The target is the UPF0235 protein UW35_C0005G0026, from the bacterial candidate phyla.

Target sequence: MTRYTVTVKPKKSQSQVELIDRDHLIVSVKEPPVDGRANSGVIIALAKHFSISPNKINIVSGFTSRVKIVEIND

Starting antibody Fv, with the heavy (HC) and light (LC) chains each numbered sequentially: VH: QITLKESGPTLVKPTQTLTLTCTFSGFSKDITDVLDSWIRQPPGKALEWLASIDEFDNKNYNPSLKSRLTVTKDTSKNQVVLTMTNMDPVDTATYYCARMLNPEEVYWGQGTLVTVSS VL: DIQMTQSPSSLSTSVGDRVTITCRASQDVRKELAWYQQKPGKAPKLLIYDATSLQSGVASRFSGSGSGTDFTFTISSLQPEDVATYFCQQFFEGPFTFGQGTKLEIK

Folding the sequences together gives this model.
Amino acid sequence: MTRYTVTVKPKKSQSQVELIDRDHLIVSVKEPPVDGRANSGVIIALAKHFSISPNKINIVSGFTSRVKIVEIND
Amino acid sequence: QITLKESGPTLVKPTQTLTLTCTFSGFSKDITDVLDSWIRQPPGKALEWLASIDEFDNKNYNPSLKSRLTVTKDTSKNQVVLTMTNMDPVDTATYYCARMLNPEEVYWGQGTLVTVSS
Amino acid sequence: DIQMTQSPSSLSTSVGDRVTITCRASQDVRKELAWYQQKPGKAPKLLIYDATSLQSGVASRFSGSGSGTDFTFTISSLQPEDVATYFCQQFFEGPFTFGQGTKLEIK
Repeated sequence: MTRYTVTVKPKKSQSQVELIDRDHLIVSVKEPPVDGRANSGVIIALAKHFSISPNKINIVSGFTSRVKIVEIND
Repeated sequence: QITLKESGPTLVKPTQTLTLTCTFSGFSKDITDVLDSWIRQPPGKALEWLASIDEFDNKNYNPSLKSRLTVTKDTSKNQVVLTMTNMDPVDTATYYCARMLNPEEVYWGQGTLVTVSS
Repeated sequence: DIQMTQSPSSLSTSVGDRVTITCRASQDVRKELAWYQQKPGKAPKLLIYDATSLQSGVASRFSGSGSGTDFTFTISSLQPEDVATYFCQQFFEGPFTFGQGTKLEIK
């Protein structure tokens, strides 16, 4: 189980995940017009990035915030 | 019209397992960022969050109750189910289900009173 | 777990008075805080989200302020229909804990 700090960038064109230090990810999401929550997009992007099932990605902090703590349970 | 309805037994004996079902109606099939929760409120006391399940089947439990709780969903029936084992009279409460789509879009069921008594 | 401490636990005041209720988090929850109104036998009703934002359809006499650990809920001029119990809830980190509630009555 690994924890990452995730900074969400709402972005229209495509989803991306960038590791910017040992445990900090920037996740760009194709966000709908709802504000900075985007949890569904973050989980999908991380699942693709780590090649794991979305149910192994748990937002443990910052659920309604653009800065989140995410646990990867794989 | 959007509704959430809790269903299940209203009287349970000590040690029995409680199973509650929340049925969702009126939501668009295209909703995202769904977080479904179970909350209880003992008579005259504070609300206590029990469990949540998201659209990807990620589950979170109140740590003090984790060994007794299971939350599941049945997407085909638009239902979320709570199971709580080894019920005790202190678990007498009104049980609510709730759905959050975003901070301003939170829906609550009417609640169901569950009494645990010999 | 983040503890939410609400004050006062009960309050009795007059129609037209200003009401202030506070909620303190045991750790920083940023602005991830909601205020609810609950009348007897009813589910909670969302009044304030993101600490300061008034929910659609809620009277303008209700307001919220604060961030971090200290939050305030205000009714600028109490009305008879505002008799209820008021709760805060944090959404920063699970378990998404509630304050113990403030029972508001009219003298």

Every structure and every change in binding described here is computed rather than measured.

For mutant 1, HC p.Asn58Gln with LC p.Phe92Tyr, the model expects binding to fall. In the parent sequence, meaning the best design so far, HC Asn58 hydrogen-bonds to the backbone of target Pro54 and Ile57, while LC Phe92 lies against target Gly62 and pairs with its backbone. The mutant cannot be placed reliably on the target. The longer amide or the added hydroxyl may fit poorly, but their effects cannot be separated, and neither edit is kept.

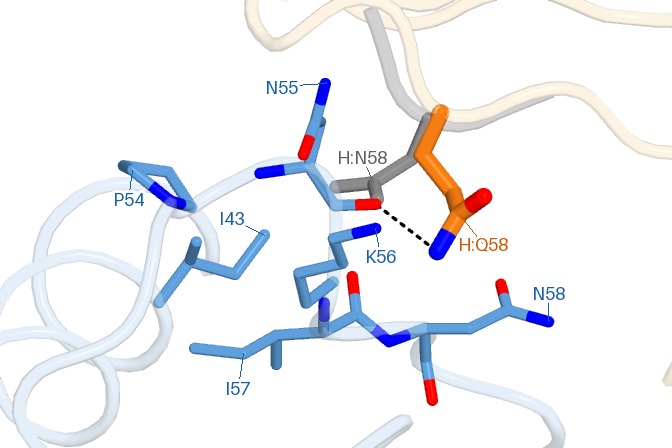
HC p.Asn58Gln near target Pro54, Asn55 and Ile57, with the old side chain gray, the new one orange and target residues blue. Dashes in these pictures mark polar contacts in a single prediction; the text counts only contacts that most of the models share.

What HC p.Phe56Leu produces in mutant 2 is weaker predicted binding, and the edit is dropped. The HC Phe56 ring covers a largely nonpolar patch formed by target Ser40, Ile43, Ile44 and Pro54. No dependable structure emerges with leucine, which suggests that this patch needs a broad side chain as well as a hydrophobic one.

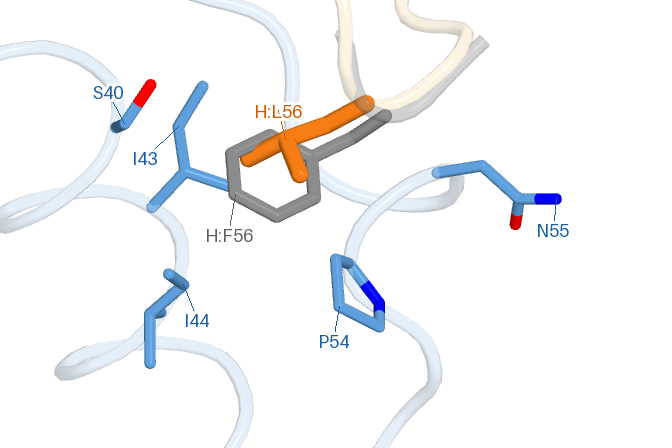
HC p.Phe56Leu beside target Ser40, Ile43, Ile44 and Pro54.

Mutant 3, LC p.Arg30Phe, has lower computed affinity than the parent sequence, so arginine stays. LC Arg30 hydrogen-bonds to target Ser65 and to the backbone of target Val67. The mutant's contacts are uncertain, but a phenyl ring cannot donate such bonds, which may account for the loss.

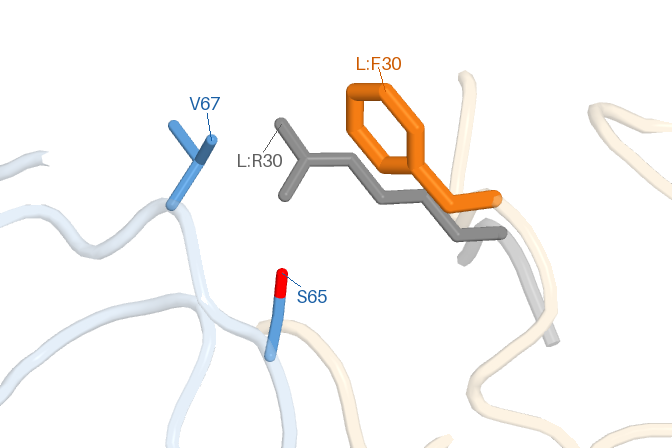
LC p.Arg30Phe with target Ser65 and Val67.

For mutant 4, HC p.Asn60Thr with LC p.Arg30Ile, binding is expected to fall, and both edits are discarded. HC Asn60 ordinarily hydrogen-bonds to target Asn58, and isoleucine has no polar group to replace that of LC Arg30. With paired edits and no trustworthy model of the complex, the loss cannot be assigned to either position.

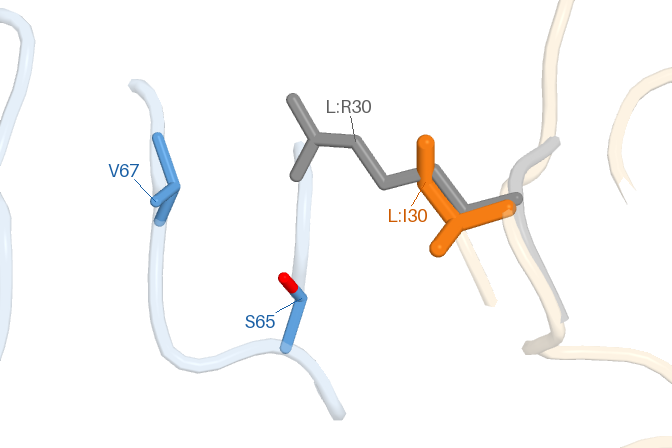
LC p.Arg30Ile, overlaid on the parent's pose, near target Ser65 and Val67.

In mutant 5, HC p.Asn58Glu produces weaker modelled binding and is not retained. The HC Asn58 amide can donate hydrogen bonds to the backbone carbonyls of target Pro54 and Ile57, whereas glutamate is longer and normally only accepts them. The new arrangement is unresolved, but a short donor plausibly suits this site better than a negative charge.

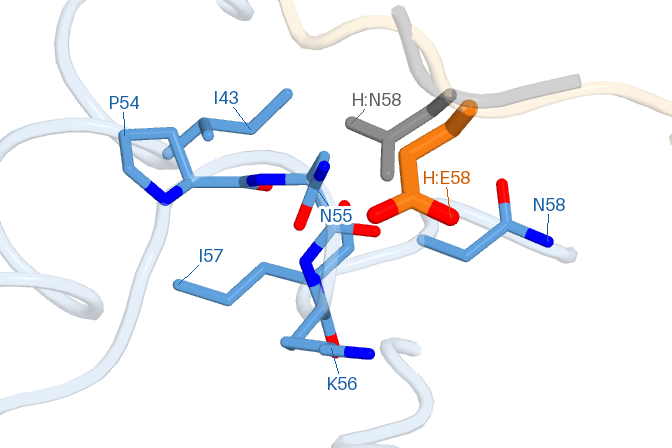
HC p.Asn58Glu, overlaid on the parent's pose, near target Pro54, Asn55 and Ile57.

Mutant 6, HC p.Leu35Asp, has lower predicted affinity than the parent sequence, which remains unchanged. HC Leu35 rests against target Phe63. Although the aspartate cannot be located with confidence, stripping water from a carboxylate beside a nonpolar ring would probably be costly.

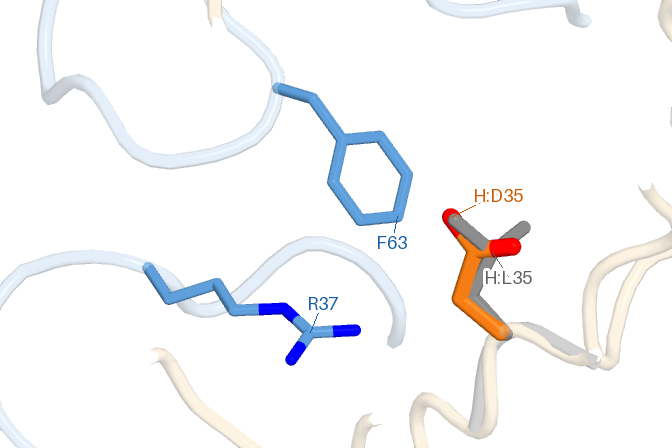
HC p.Leu35Asp, overlaid on the parent's pose, with target Arg37 and Phe63.

For mutant 7, HC p.Asp33Ser, the model expects binding to fall, so aspartate is kept. HC Asp33 hydrogen-bonds to the backbone of target Ala38, Asn39 and Ser40, at the start of a helix. The first turn of a helix exposes NH groups that a carboxylate caps well. The mutant gives no reliable complex, and the short, neutral serine is probably a poorer cap.

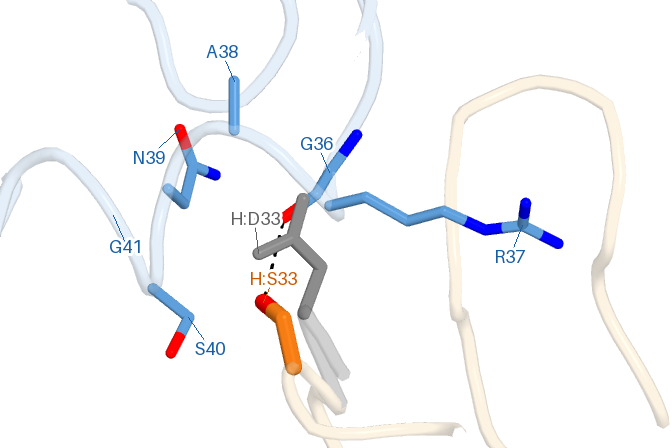
HC p.Asp33Ser beside target Arg37, Ala38, Asn39 and Ser40.

What HC p.Leu35Ile produces in mutant 8 is weaker predicted binding, and it is set aside. Whether isoleucine preserves the contact with target Phe63 is unclear, because the binding geometry is uncertain. Since both aspartate and isoleucine fare worse than leucine, shape may matter here as well as polarity, perhaps through packing within the antibody.

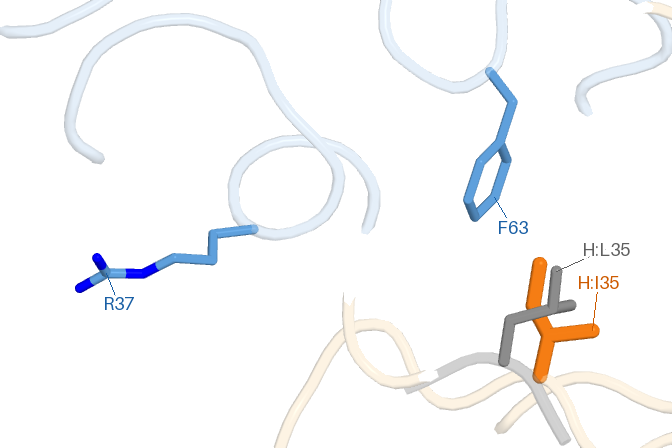
HC p.Leu35Ile with target Arg37 and Phe63.

Mutant 9, HC p.Glu105Leu, has lower computed affinity than the parent sequence and is rejected. HC Glu105 has no consistent partner on the target at this stage, and the mutant has no well-defined placement. The contacts do not explain this result.

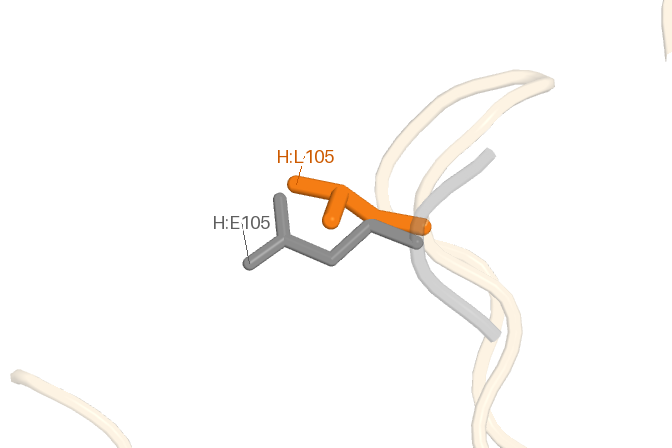
HC p.Glu105Leu, with no target residue close enough to be drawn.

For mutant 10, HC p.Phe56Asn with HC p.Asn60Val, binding is expected to fall, and neither edit goes forward. One removes the ring that covers target Ile43 and Ile44, and the other removes the amide that bonds to target Asn58. Either loss could matter, and the modelled complex is too uncertain to show what replaces them.

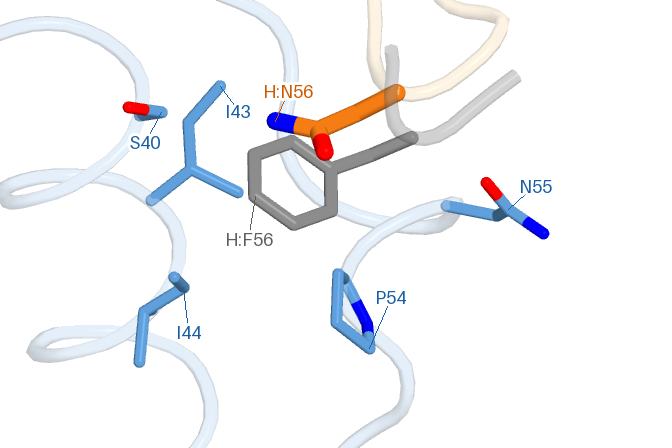
HC p.Phe56Asn beside target Ser40, Ile43, Ile44 and Pro54.

In mutant 11, HC p.Asn102Gly and LC p.Phe92His together produce far tighter predicted binding, and both enter the parent sequence. HC Asn102 lies against target Val34, whereas the new glycine only grazes target Arg37. LC His92 gives up phenylalanine's packing against target Gly62, keeps the backbone pairing with it, and adds a hydrogen bond from its own backbone to target Ser61.

Elsewhere, HC Glu104 and Glu105 form salt bridges with target Arg37, and LC Glu32 settles against target Gly62. HC Asp33 loses its backbone bond to target Arg37 and its packing against target Asn39, and HC Leu35 leaves target Phe63. Glycine's flexibility may let the third HC binding loop turn its glutamates toward the arginine, but neither edit is tested alone, so the gain belongs to the pair.

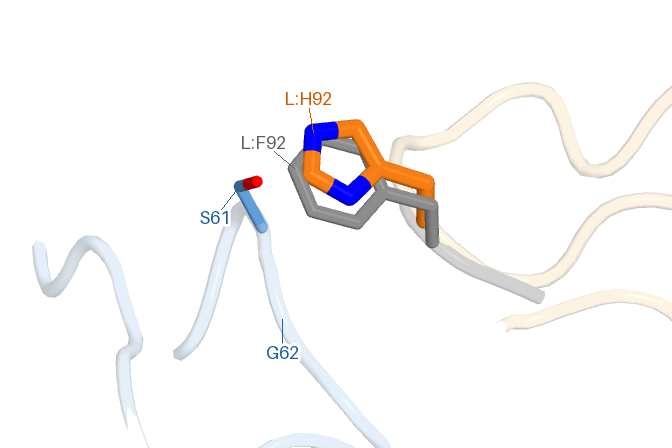
LC p.Phe92His with target Ser61 and Gly62.

Mutant 12, LC p.Glu93Ile, has higher predicted affinity than the parent sequence and replaces it. Just before this edit, LC Glu93 only brushes target Val60, Ser61 and Phe63. Isoleucine sits against target Ser61, and LC Glu32 gains a hydrogen bond to target Ser65. A β-branched, nonpolar residue favors an extended backbone and may lie along this target strand more readily than a flexible, charged one.

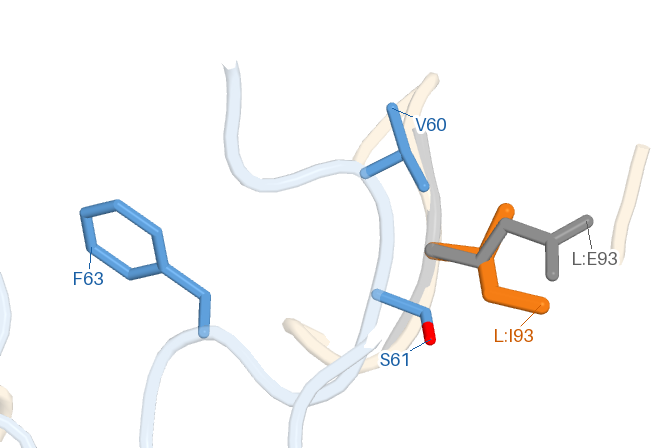
LC p.Glu93Ile near target Val60, Ser61 and Phe63.

For mutant 13, LC p.Gly94Tyr, the model expects binding to rise, and the edit is carried forward. Glycine scarcely reaches target Val60, whereas tyrosine forms a backbone-to-backbone hydrogen bond with it and packs against both it and target Phe63. The ring probably covers exposed nonpolar surface while steadying the loop against the strand edge.

Other contacts shift as well. HC Asp33 gains a bond to the backbone of target Ala38 and moves its packing from target Ser40 to Asn39. LC Phe91 meets target Thr64, and HC Pro103 leaves target Gly36.

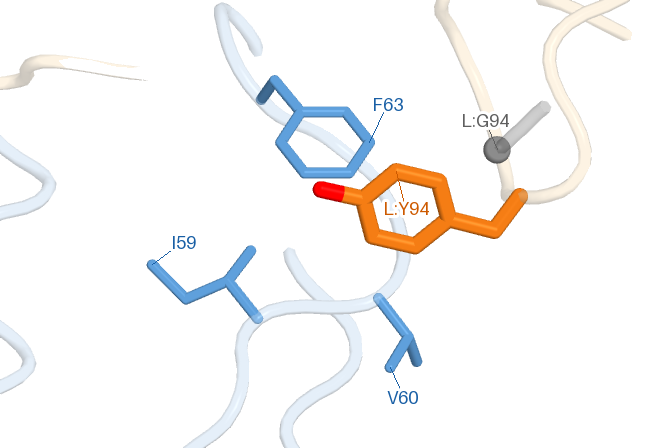
LC p.Gly94Tyr beside target Ile59, Val60 and Phe63.

What HC p.Asn60Thr and HC p.Gly102Tyr produce in mutant 14 is weaker modelled binding, so both are dropped. Threonine preserves the hydrogen bond to target Asn58. Tyrosine replaces glycine's faint contact with target Arg37 by packing against target Phe63 and Thr64, while LC Arg30 gains a bond to target Ser65 and LC Asp50 meets target Thr64.

However, HC Leu101 loses its backbone bond to target Arg37, and HC Asp33 loses its bond to target Ala38 and its packing against target Asn39. Disruption at the start of the helix may outweigh the added contacts, although a cost from threonine cannot be excluded.

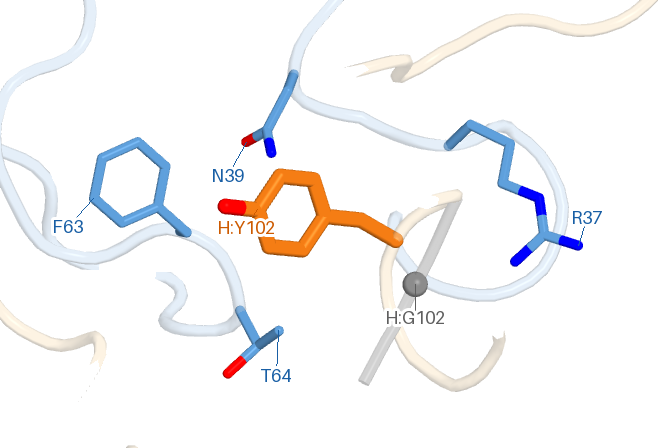
HC p.Gly102Tyr with target Arg37, Asn39, Phe63 and Thr64.

Mutant 15, LC p.Phe91Ile, has computed affinity similar to that of the parent sequence and is not adopted. LC Phe91 leans on target Thr64, whereas isoleucine only skims target Phe63 and Thr64. The ring's contact therefore seems to contribute little.

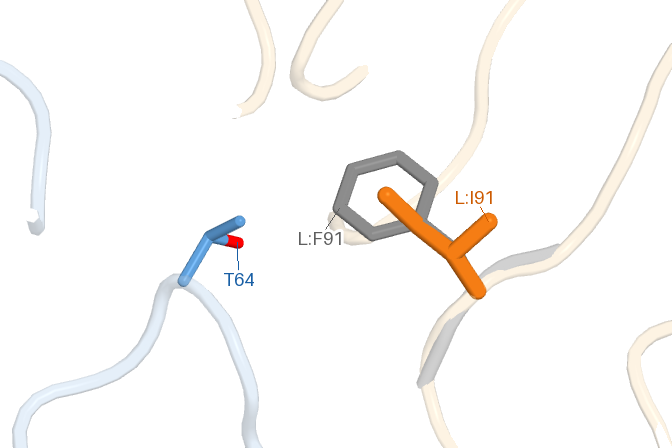
LC p.Phe91Ile near target Thr64.

For mutant 16, HC p.Glu55Asn, binding is expected to fall, and glutamate stays. HC Glu55 hydrogen-bonds to target Ser40, which the shorter asparagine hardly reaches. HC Asp33 also shifts its packing from target Asn39 to Ser40 and loses its bonds to the backbone of target Ala38 and Asn39. The glutamate may thus help to hold the neighboring helix cap in position.

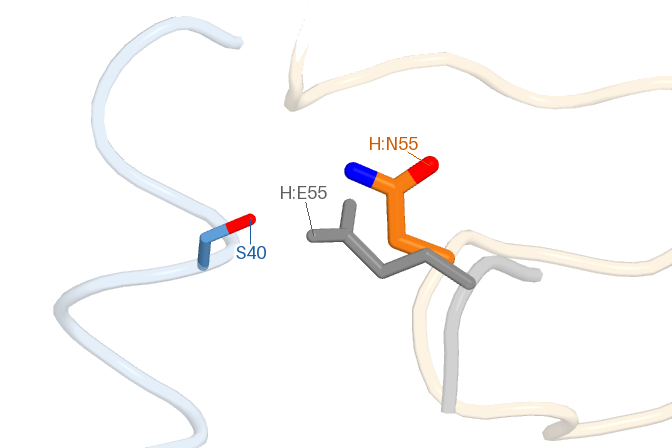
HC p.Glu55Asn with target Ser40.

In mutant 17, HC p.Asp57Gln leaves predicted binding essentially unaltered, and the parent sequence stands. Both side chains make only glancing contact with target Asn55, consistent with a peripheral position where this change in length and charge matters little.

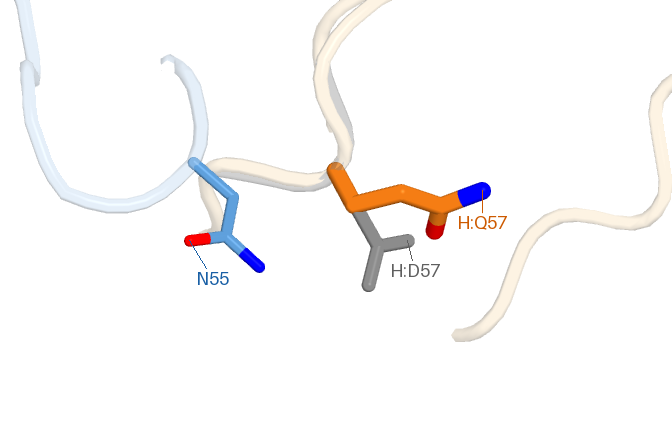
HC p.Asp57Gln near target Asn55.

The best design overall is mutant 13, which carries HC p.Asn102Gly together with LC p.Phe92His, p.Glu93Ile and p.Gly94Tyr. It is predicted to bind far better than the starting Fv, and its interface is modelled with confidence.

Final sequence: VH: QITLKESGPTLVKPTQTLTLTCTFSGFSKDITDVLDSWIRQPPGKALEWLASIDEFDNKNYNPSLKSRLTVTKDTSKNQVVLTMTNMDPVDTATYYCARMLGPEEVYWGQGTLVTVSS VL: DIQMTQSPSSLSTSVGDRVTITCRASQDVRKELAWYQQKPGKAPKLLIYDATSLQSGVASRFSGSGSGTDFTFTISSLQPEDVATYFCQQFHIYPFTFGQGTKLEIK

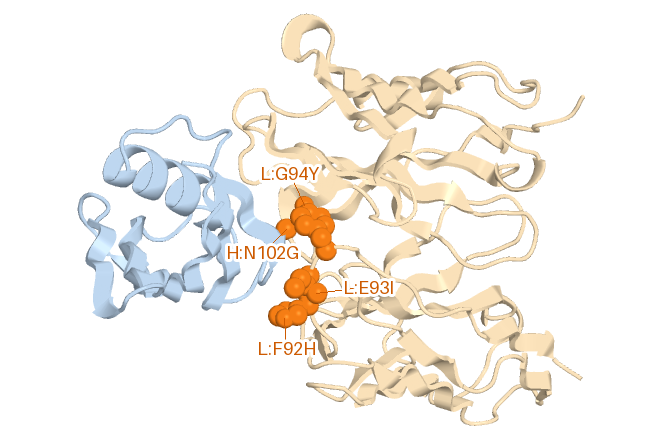
The final complex, with the target pale blue, the antibody pale orange and the side chains that differ from the start shown as orange spheres.

Around the target's helix, the predictions favor acidic side chains: HC Asp33 to cap the backbone of target Ala38 to Ser40, HC Glu55 to reach target Ser40, and HC Glu104 and Glu105 to pair with target Arg37. Nearby, they favor a broad aromatic ring, HC Phe56, over target Ile43 and Ile44, and a short amide, HC Asn58, against the backbone of target Pro54 and Ile57. A small polar residue, HC Asn60, partners target Asn58.

Along target Val60 to Val67, they favor backbone pairing through LC His92 and Tyr94, with LC Ile93 against target Ser61 and the rings of LC Tyr94 and Phe96 against target Phe63. LC Glu32 and Arg30 supply hydrogen bonds to the target's loop and the strand that follows it. HC Gly102 and LC His92 are supported only as a pair.

The predictions disfavor shortening and neutralizing the acids at the helix, shrinking HC Phe56, making HC Asn58 longer and acidic, replacing HC Leu35 with aspartate or isoleucine, and putting nonpolar residues in place of LC Arg30 or HC Glu105. Added bulk at HC Gly102 also calls for caution, since extra packing appears to be a poor trade for the hydrogen bonds at the start of the target's helix.